The target is the corrinoid adenosyltransferase from Chloroflexota, and the binder is a 76-residue minibinder.

Target sequence: MNLLIIFNLFCSQGEMPRVYTRSGDDGDTGLLYGGRISKSDLLTETYGTVDELVSTMGFARPISQSDKVKETLMKLQKQLFQIASELATLPENYSHLEKNLGLISGDWVEALEQIIDTFKAEVELPSAFIVPGASRASAVIDISRSICRRAERLVVELKNQNRLPNLEVLRYMNRLSDLLFVIARYEDKELPFELTTGG

Starting binder, the first template: MMSIADLFLRLSNDGRSVLFGLLFNPDASEEEVEEALEQIDDEDDREIVLEIYERIKESGGDPFYYLYQFFALIFQ

The predicted pose of the binder on its target:
């Protein structure tokens, strides 16, 4: 695959990015299309939590035993990066975001629902509470689910402060946590139920 | 010759907007790329966006990895 082969070519061509700029040493950070805000602002916390979600999905991908799970997680990581761009844009700069990138839509939420259905068709979901940890991959996917729920709470706070221009972001985060639950169960579908349910 | 990172840091917000649109949707036709570049009034910005885009396209890699690096540069 060109991705794996090309990575070394980027490094060898002198295309190494800067690692630091010192511009954030005073406790503020830049935004996607200009402006600076506190590193402790609700916007910064929210897109930082989405970035953390992307990272934990990246941890789950290489240890998953399923190509379907790996491909789905990569697709979700790319979608979440676009959501993060919406969260990292000040209202006065929103035109830059809308013009060339666009906003996520209800179609994205419907696509998540369709993906959920494809996984549910191949796994029996437990009727009891589960305790995560049957496998390393599913444990990380369940961590991702918890982070997704934390990001959703932060998105709700943005909405309550009238700082969430696109309510589809909230719907997406809510549905994504359902998908991550199902993916974790799918990852463990060849393992005994007792490893998560006790019976 | 400037690195892609150094070129990116010189872009205006208009240049960033066009570049991200192209990288998020890498299957754009040449006509669509030309239309996007016309949004940028500053000729230097336009040249920088085109240079970055061409280097990424010639690499054959997934633009997502470059997008991640650009966001990291902004959000430090």

The structures and effects described here are computed by a structure prediction model, not measured, and may not reflect real binding.

## Mutant 1: positions 4, 17 and 24

This mutant carries leucine in place of Ile4, aspartate in place of Ser17 and tyrosine in place of Phe24. Together, the mutations are expected to reduce affinity, so the template is kept. In the template, Ser17 on helix 2 sits against target Tyr33 and His96, and its side chain hydrogen-bonds to the His96 backbone and to Asn100. Phe24 rests on target Phe81, Gln82 and Leu101, while Ile4 is marginal. The mutant's own contacts are not reliably placed. Aspartate's added charge may suit the snug serine site poorly, but the three mutations cannot be separated.

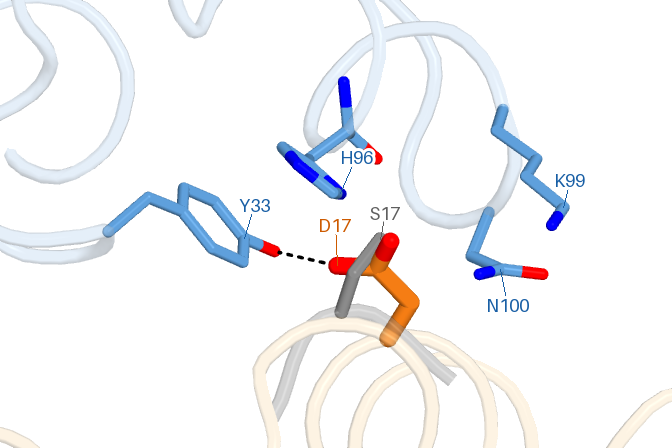
Serine 17 (gray) and its aspartate replacement (orange), with target Tyr33, His96, Lys99 and Asn100 in blue. In every panel, a dashed line is a polar contact in that particular model; some don't hold up in repeat predictions, and the text doesn't count them.

## Mutant 2: positions 16 and 76

Here tyrosine stands in place of Arg16 and serine in place of Gln76. The pair is predicted to be severely damaging, and the template stays. The Arg16 side chain hydrogen-bonds to the backbone of target Leu32 and lies along Tyr33. Gln76, at the binder's C-terminus, reaches target Thr21 and the backbone of Val19 and Thr21 through its side chain, while its own backbone bonds to Lys39. The mutant's contacts cannot be read with confidence. Serine is probably too short to replace glutamine's reach, though the share of each mutation is unknown.

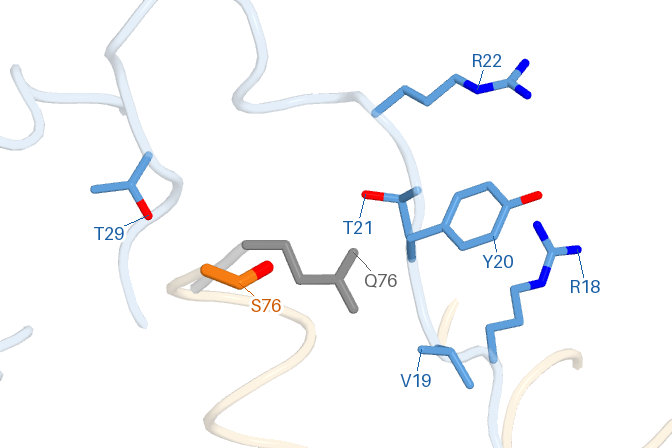
Serine in place of Gln76, laid onto the earlier design's pose, near target Arg18, Val19, Tyr20, Thr21, Arg22 and Thr29.

## Mutant 3: position 68

The single mutation is tryptophan in place of Tyr68, on helix 5. It is favored by the calculation, and the mutant becomes the new template. Tyr68 hydrogen-bonds to target Asp51 and rests on Phe81. Tryptophan gives up that hydrogen bond but covers target Val54, Phe81 and Ala84. A few contacts made by binder Phe20, Phe24 and Phe64 disappear, yet the balance is still positive. The likely reason is that a larger aromatic surface suits this mostly nonpolar patch better than a hydroxyl group does.

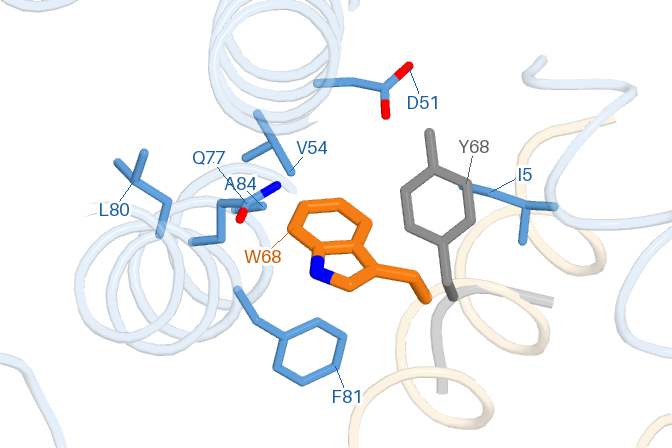
Tryptophan in place of Tyr68, with target Ile5, Asp51, Val54, Gln77, Leu80, Phe81 and Ala84.

## Mutant 4: positions 4, 17 and 74

Methionine replaces Ile4, glutamine replaces Ser17 and phenylalanine replaces Ile74. The calculation strongly disfavors this combination, and the template is unchanged. Gln17 still hydrogen-bonds to target His96 and touches Lys99 and Asn100, but it leaves Tyr33. Phe74 keeps Ile74's contacts with target Leu31 and Leu32 and adds Gly30. Met4 gains no lasting contact. Elsewhere, binder Leu9 loses target Arg18 and Gln39 loses its hydrogen bond to Asn100. The local contacts look adequate, so they do not explain so large a drop; crowding by the bulkier side chains is one possibility.

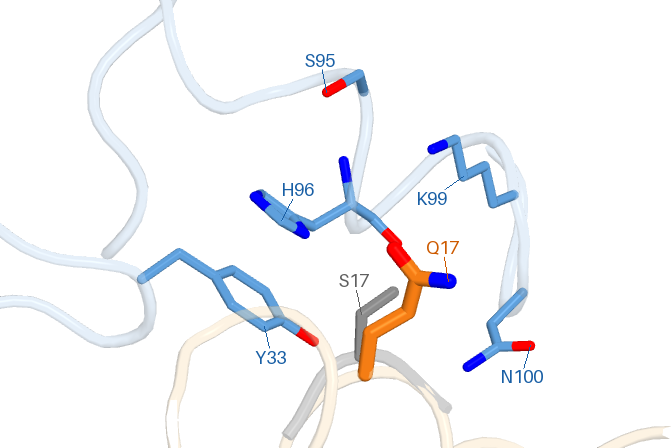
Glutamine in place of Ser17, with target Tyr33, Ser95, His96, Lys99 and Asn100.

## Mutant 5: position 61

Isoleucine is placed in the loop before helix 5, in place of Gly61. The mutation is predicted to be tolerated, with essentially no change in affinity, and the template is retained. Neither glycine nor isoleucine makes a lasting contact with the target. The neutral result is what one would expect of a position outside the interface, where added nonpolar bulk finds nothing on the target to cover.

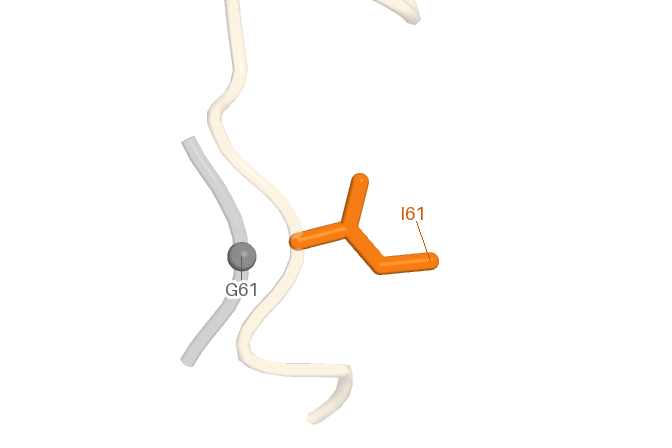
Isoleucine in place of Gly61, with no target residue close enough to be drawn.

## Mutant 6: positions 68 and 73

Phenylalanine takes the place of Trp68, and valine that of Leu73. This mutant is expected to have reduced affinity, leaving the template as it was. Phe68 still covers target Val54 and Phe81 but no longer reaches Ala84. Position 73 has no lasting target contact with either residue. At the other end of the interface, binder Asp6 loses its salt bridge with target Arg18. Phenylalanine's smaller ring system plausibly covers the patch less well, although the valine and the lost salt bridge may also contribute.

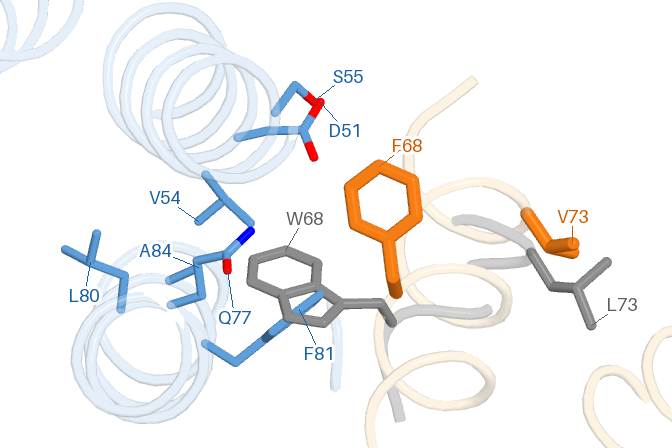
Phenylalanine in place of Trp68 and valine in place of Leu73, with target Asp51, Val54, Ser55, Gln77, Leu80, Phe81 and Ala84.

## Mutant 7: positions 72 and 75

Arginine replaces Ala72 and threonine replaces Phe75, both on helix 5. Together they are predicted to be advantageous, and this mutant becomes the template. Ala72 has only slight contact with the target, whereas Arg72 forms a salt bridge with target Asp51. Phe75 covers target Gly30, Leu31, Tyr47 and Ala88; Thr75 retains only Tyr47, along with the backbone hydrogen bond to Thr29. The new charge pairing with Asp51 probably helps, but the two mutations are not tested apart.

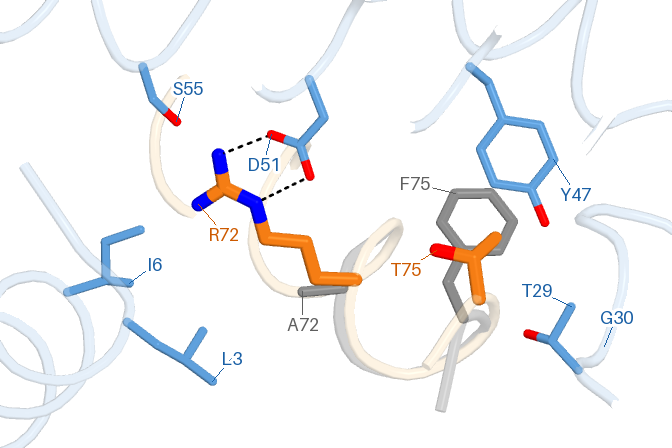
Threonine in place of Phe75 and arginine in place of Ala72, with target Leu3, Ile6, Thr29, Gly30, Tyr47, Asp51 and Ser55.

## Mutant 8: positions 20, 64 and 73

Histidine is introduced in place of Phe20, leucine in place of Phe64 and phenylalanine in place of Leu73. The calculation finds no clear change, so the template stands. His20 keeps target Leu32 and Tyr33, exchanges Phe81 for Leu101, and gains a hydrogen bond to Tyr33. Leu64 covers the same target residues as Phe64: Met74, Gln77 and Lys78. Position 73 loses its contact with Arg18. The polar gain at position 20 may offset its lost nonpolar contact, but only the combined effect is known.

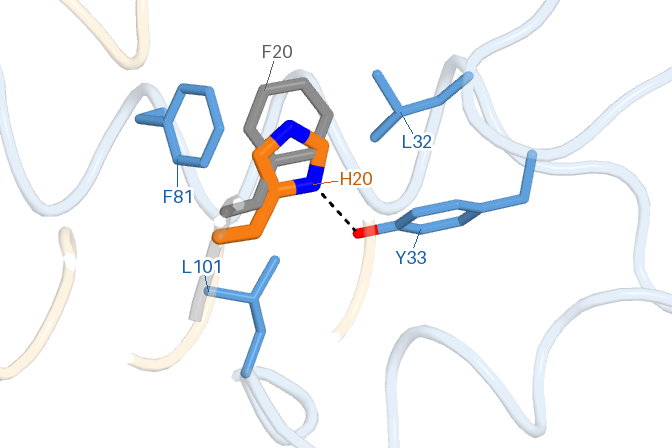
Histidine in place of Phe20, with target Leu32, Tyr33, Phe81 and Leu101.

## Mutant 9: positions 6 and 74

This mutant has isoleucine in place of Asp6 and valine in place of Ile74. It is predicted to be tolerated, at about the template's affinity, and is not carried forward. Asp6, on helix 1, forms a salt bridge with target Arg18; Ile6 has no lasting contact. Val74 still covers target Leu32 but no longer Leu31. Losing a charge pair without a clear penalty suggests that this one contributes little, perhaps because water competes for both partners.

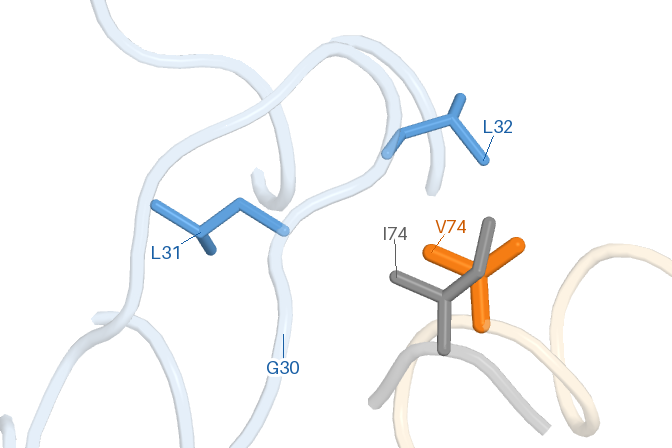
Valine in place of Ile74, with target Gly30, Leu31 and Leu32.

## Mutant 10: positions 18 and 24

Glutamine substitutes for Val18 and tyrosine for Phe24, both on helix 2. Predicted affinity is essentially unchanged, and the template remains in place. Position 18 grazes target Asn100 in either form, with glutamine also approaching Lys99. Tyr24 keeps Phe24's contacts with target Lys78, Phe81 and Leu101, and its side chain adds hydrogen bonds to Gln82 and the Lys78 backbone. Elsewhere, binder Arg16 and Gln39 lose hydrogen bonds, which may cancel the gain.

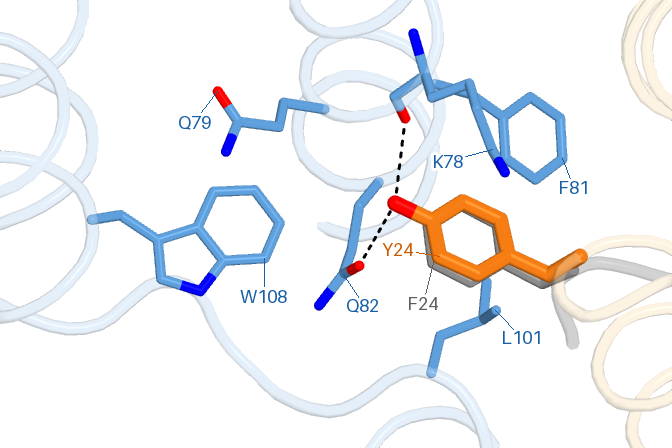
Tyrosine in place of Phe24, with target Lys78, Gln79, Phe81, Gln82, Leu101 and Trp108.

## Mutant 11: position 74

Valine in place of Ile74 is now tested alone, on the same template as in Mutant 9. It is predicted to be neutral, and the template does not change. As before, the shorter side chain keeps target Leu32 and gives up Leu31. Both residues are nonpolar and branched, so valine probably preserves most of what matters here. The result also supports the reading that losing the Asp6 salt bridge in Mutant 9 costs little.

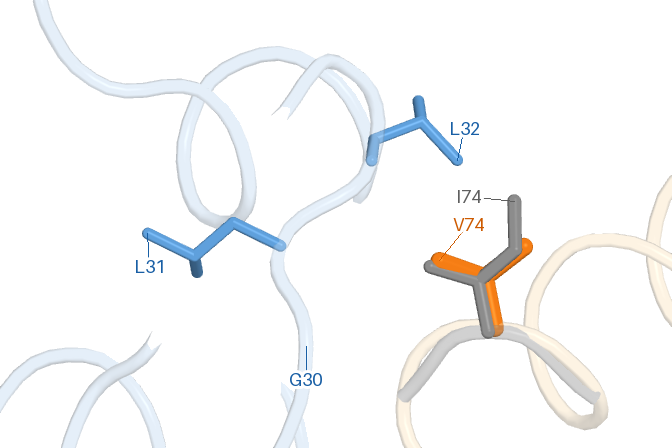
Valine in place of Ile74, tested alone, with target Gly30, Leu31 and Leu32.

## Mutant 12: positions 24 and 74

Tyrosine in place of Phe24 is combined with valine in place of Ile74. The calculation neither favors nor disfavors the pair, and the template is kept. Tyr24 holds the same target residues as Phe24, namely Lys78, Phe81 and Leu101, and this time shows no hydrogen bond to Gln82. Val74 again keeps only Leu32. Both replacements retain the general shape and nonpolar character of the originals, which fits the absence of a clear effect.

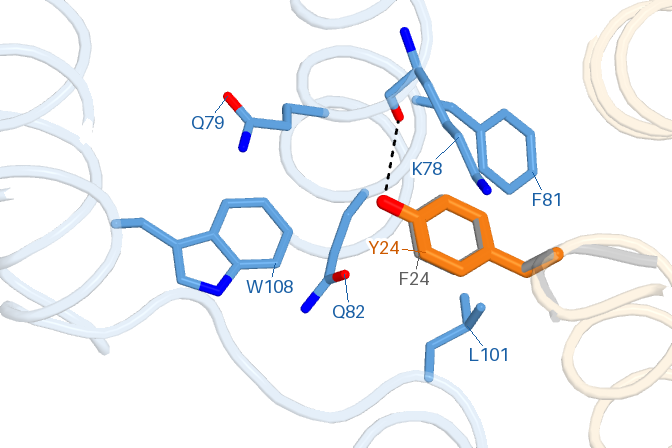
Tyrosine in place of Phe24, here combined with the position 74 mutation, with target Lys78, Gln79, Phe81, Gln82, Leu101 and Trp108.

## Mutant 13: positions 16, 36 and 67

Lysine replaces both Arg16 and Ala36, and methionine replaces Leu67. The combination is expected to enhance affinity and becomes the template. Lys16 loses arginine's hydrogen bond to the Leu32 backbone and only grazes target Tyr33. Lys36, on helix 3, gains a hydrogen bond to target Asn100 where alanine has no contact. Met67 rests on target Phe81, just as Leu67 does. The new polar contact at position 36 is a plausible source of the gain, but none of the three mutations is isolated.

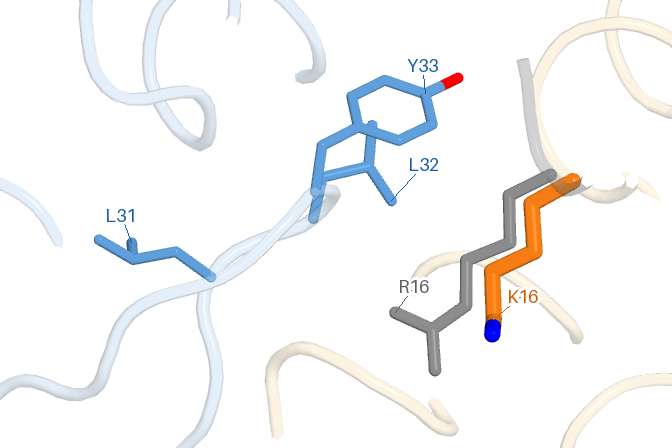
Lysine in place of Arg16, with target Leu31, Leu32 and Tyr33.

## Mutant 14: positions 20 and 67

Tyrosine replaces Phe20, and glutamine replaces Met67. The pair is predicted to be highly damaging, so the template is unaltered. Tyr20 keeps target Leu32 and Phe81 and adds Leu101; Gln67 still lies against Phe81. The losses are elsewhere: binder Phe24 leaves target Lys78 and Gln82, and Phe71 leaves Leu32. A polar amide is probably a poor match for the ring of Phe81, but the direct contacts do not account for the size of the drop.

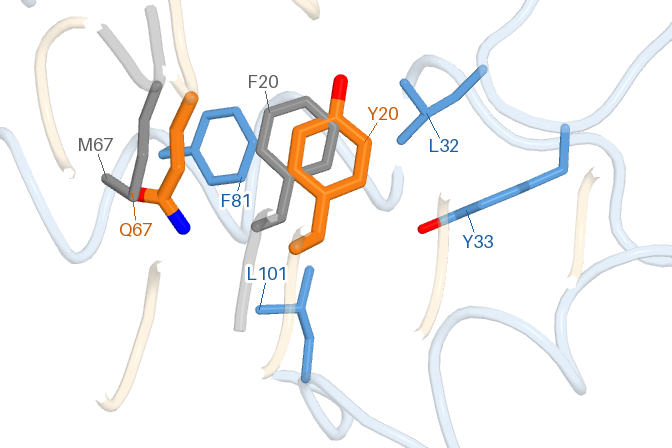
Tyrosine in place of Phe20 and glutamine in place of Met67, with target Leu32, Tyr33, Phe81 and Leu101.

## Mutant 15: positions 2 and 24

Leucine is placed at Met2, near the N-terminus, and tyrosine at Phe24. The mutant is expected to match the template, which is retained. Leu2 makes only slight contact with target Gly14, where methionine has none that lasts. Tyr24 keeps target Lys78 and Leu101 and hydrogen-bonds to Gln82. At position 24, the added hydroxyl seems to exchange one kind of contact with Gln82 for another, with little net effect.

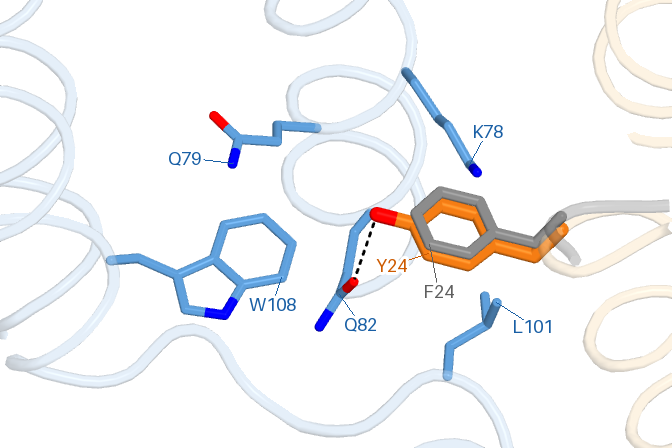
Tyrosine in place of Phe24, here combined with the position 2 mutation, with target Lys78, Gln79, Gln82, Leu101 and Trp108.

## Mutant 16: positions 18 and 71

Alanine replaces Val18 and leucine replaces Phe71. The calculation disfavors this mutant, and the template is maintained. Position 18 is marginal with either residue. Phe71, on helix 5, spans target Leu32, Tyr47, Phe81, Ala84 and Ala88; Leu71 loses Tyr47 and Ala88. Binder Gln39 also loses its hydrogen bond to Asn100. The smaller, non-aromatic side chain probably leaves part of the groove uncovered, although alanine 18 cannot be fully excluded as a contributor.

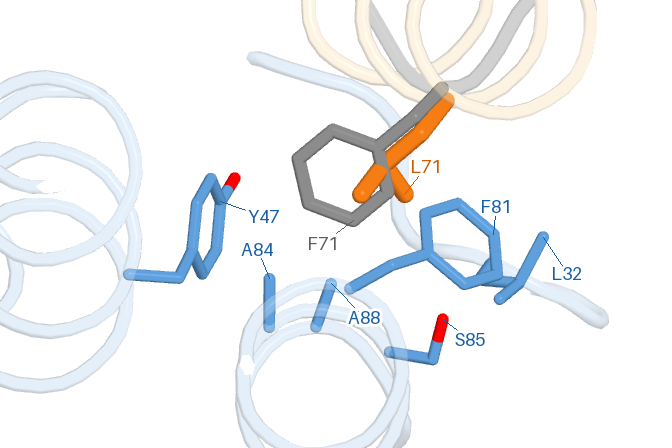
Leucine in place of Phe71, with target Leu32, Tyr47, Phe81, Ala84, Ser85 and Ala88.

## Mutant 17: positions 24 and 64

Tyrosine in place of Phe24 is joined by aspartate in place of Phe64. Together they are predicted to be tolerated without a clear gain or loss, and the template persists. Phe64 lies over target Val54, Gln77 and Lys78; Asp64 replaces that coverage with a salt bridge to Lys78. Tyr24 keeps its neighbors and adds a hydrogen bond to Gln82. Opposite charges at position 64 may compensate for the lost nonpolar contact.

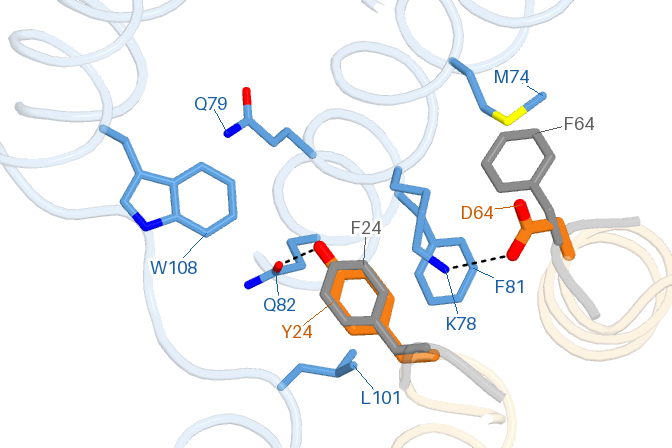
Tyrosine in place of Phe24 and aspartate in place of Phe64, with target Met74, Lys78, Gln79, Phe81, Gln82, Leu101 and Trp108.

## Mutant 18: position 24

Tyrosine in place of Phe24 is tested on its own. It is predicted to leave affinity about the same, and the template is not replaced. Tyr24 retains target Lys78 and Leu101, and hydrogen-bonds to Gln82 instead of lying against it. The aromatic ring is common to both residues and probably supplies most of the value of this position; the hydroxyl appears optional.

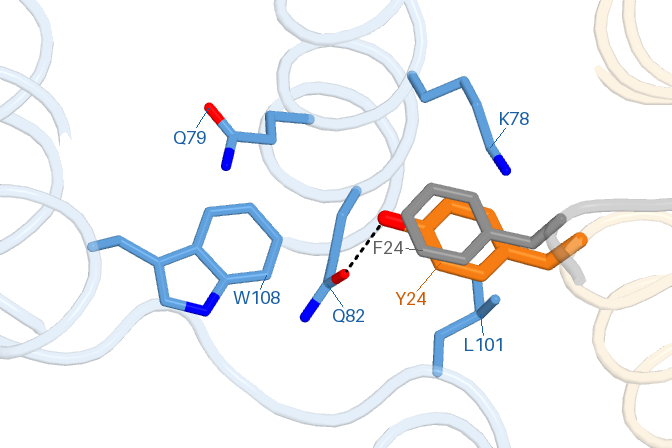
Tyrosine in place of Phe24, tested alone, with target Lys78, Gln79, Gln82, Leu101 and Trp108.

## The final design

The best design is Mutant 13, which combines the mutations of Mutants 3, 7 and 13. Its predicted affinity is far better than that of the starting binder.

Final binder: MMSIADLFLRLSNDGKSVLFGLLFNPDASEEEVEEKLEQIDDEDDREIVLEIYERIKESGGDPFYYMWQFFRLITQ

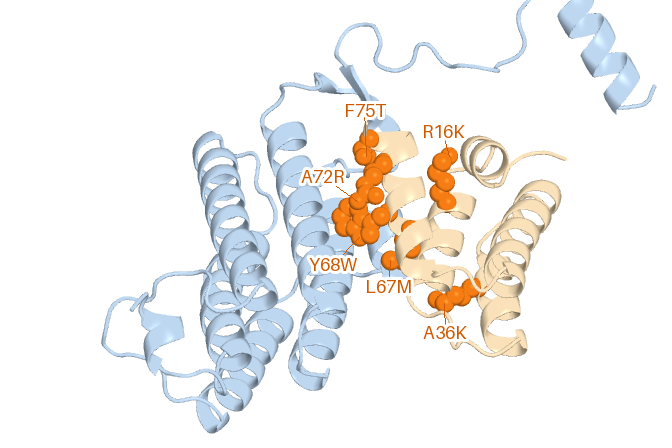
The whole final complex, with the target in pale blue, the binder in pale orange and the side chains that differ from the start as orange spheres.

## What this target wants from a binder

The predictions favor a broad nonpolar face on helix 5. Position 68 has the clearest evidence: tryptophan over target Val54, Phe81 and Ala84 outperforms tyrosine, and phenylalanine appears weaker. Position 71 seems to need phenylalanine's reach across the groove from Leu32 to Ala88. Position 67, against Phe81, accepts leucine or methionine, while glutamine appears only in a strongly disfavored pair. Position 74 tolerates isoleucine or valine; phenylalanine there belongs to a failed combination.

Polar groups are best placed opposite suitable partners. Arginine 72 facing target Asp51 and lysine 36 facing Asn100 accompany predicted gains, although neither is isolated. The Asp6 salt bridge seems dispensable.

On helix 2, position 24 needs an aromatic ring, and phenylalanine and tyrosine serve about equally. Small Ser17 fits between Tyr33, His96 and Asn100; the mutants with aspartate or glutamine there fare worse, always alongside other mutations. Position 64 is permissive, and position 61 lies outside the interface. The predictions advise against trimming the large side chains over Phe81, and suggest caution in shortening Gln76 or adding bulk at position 17.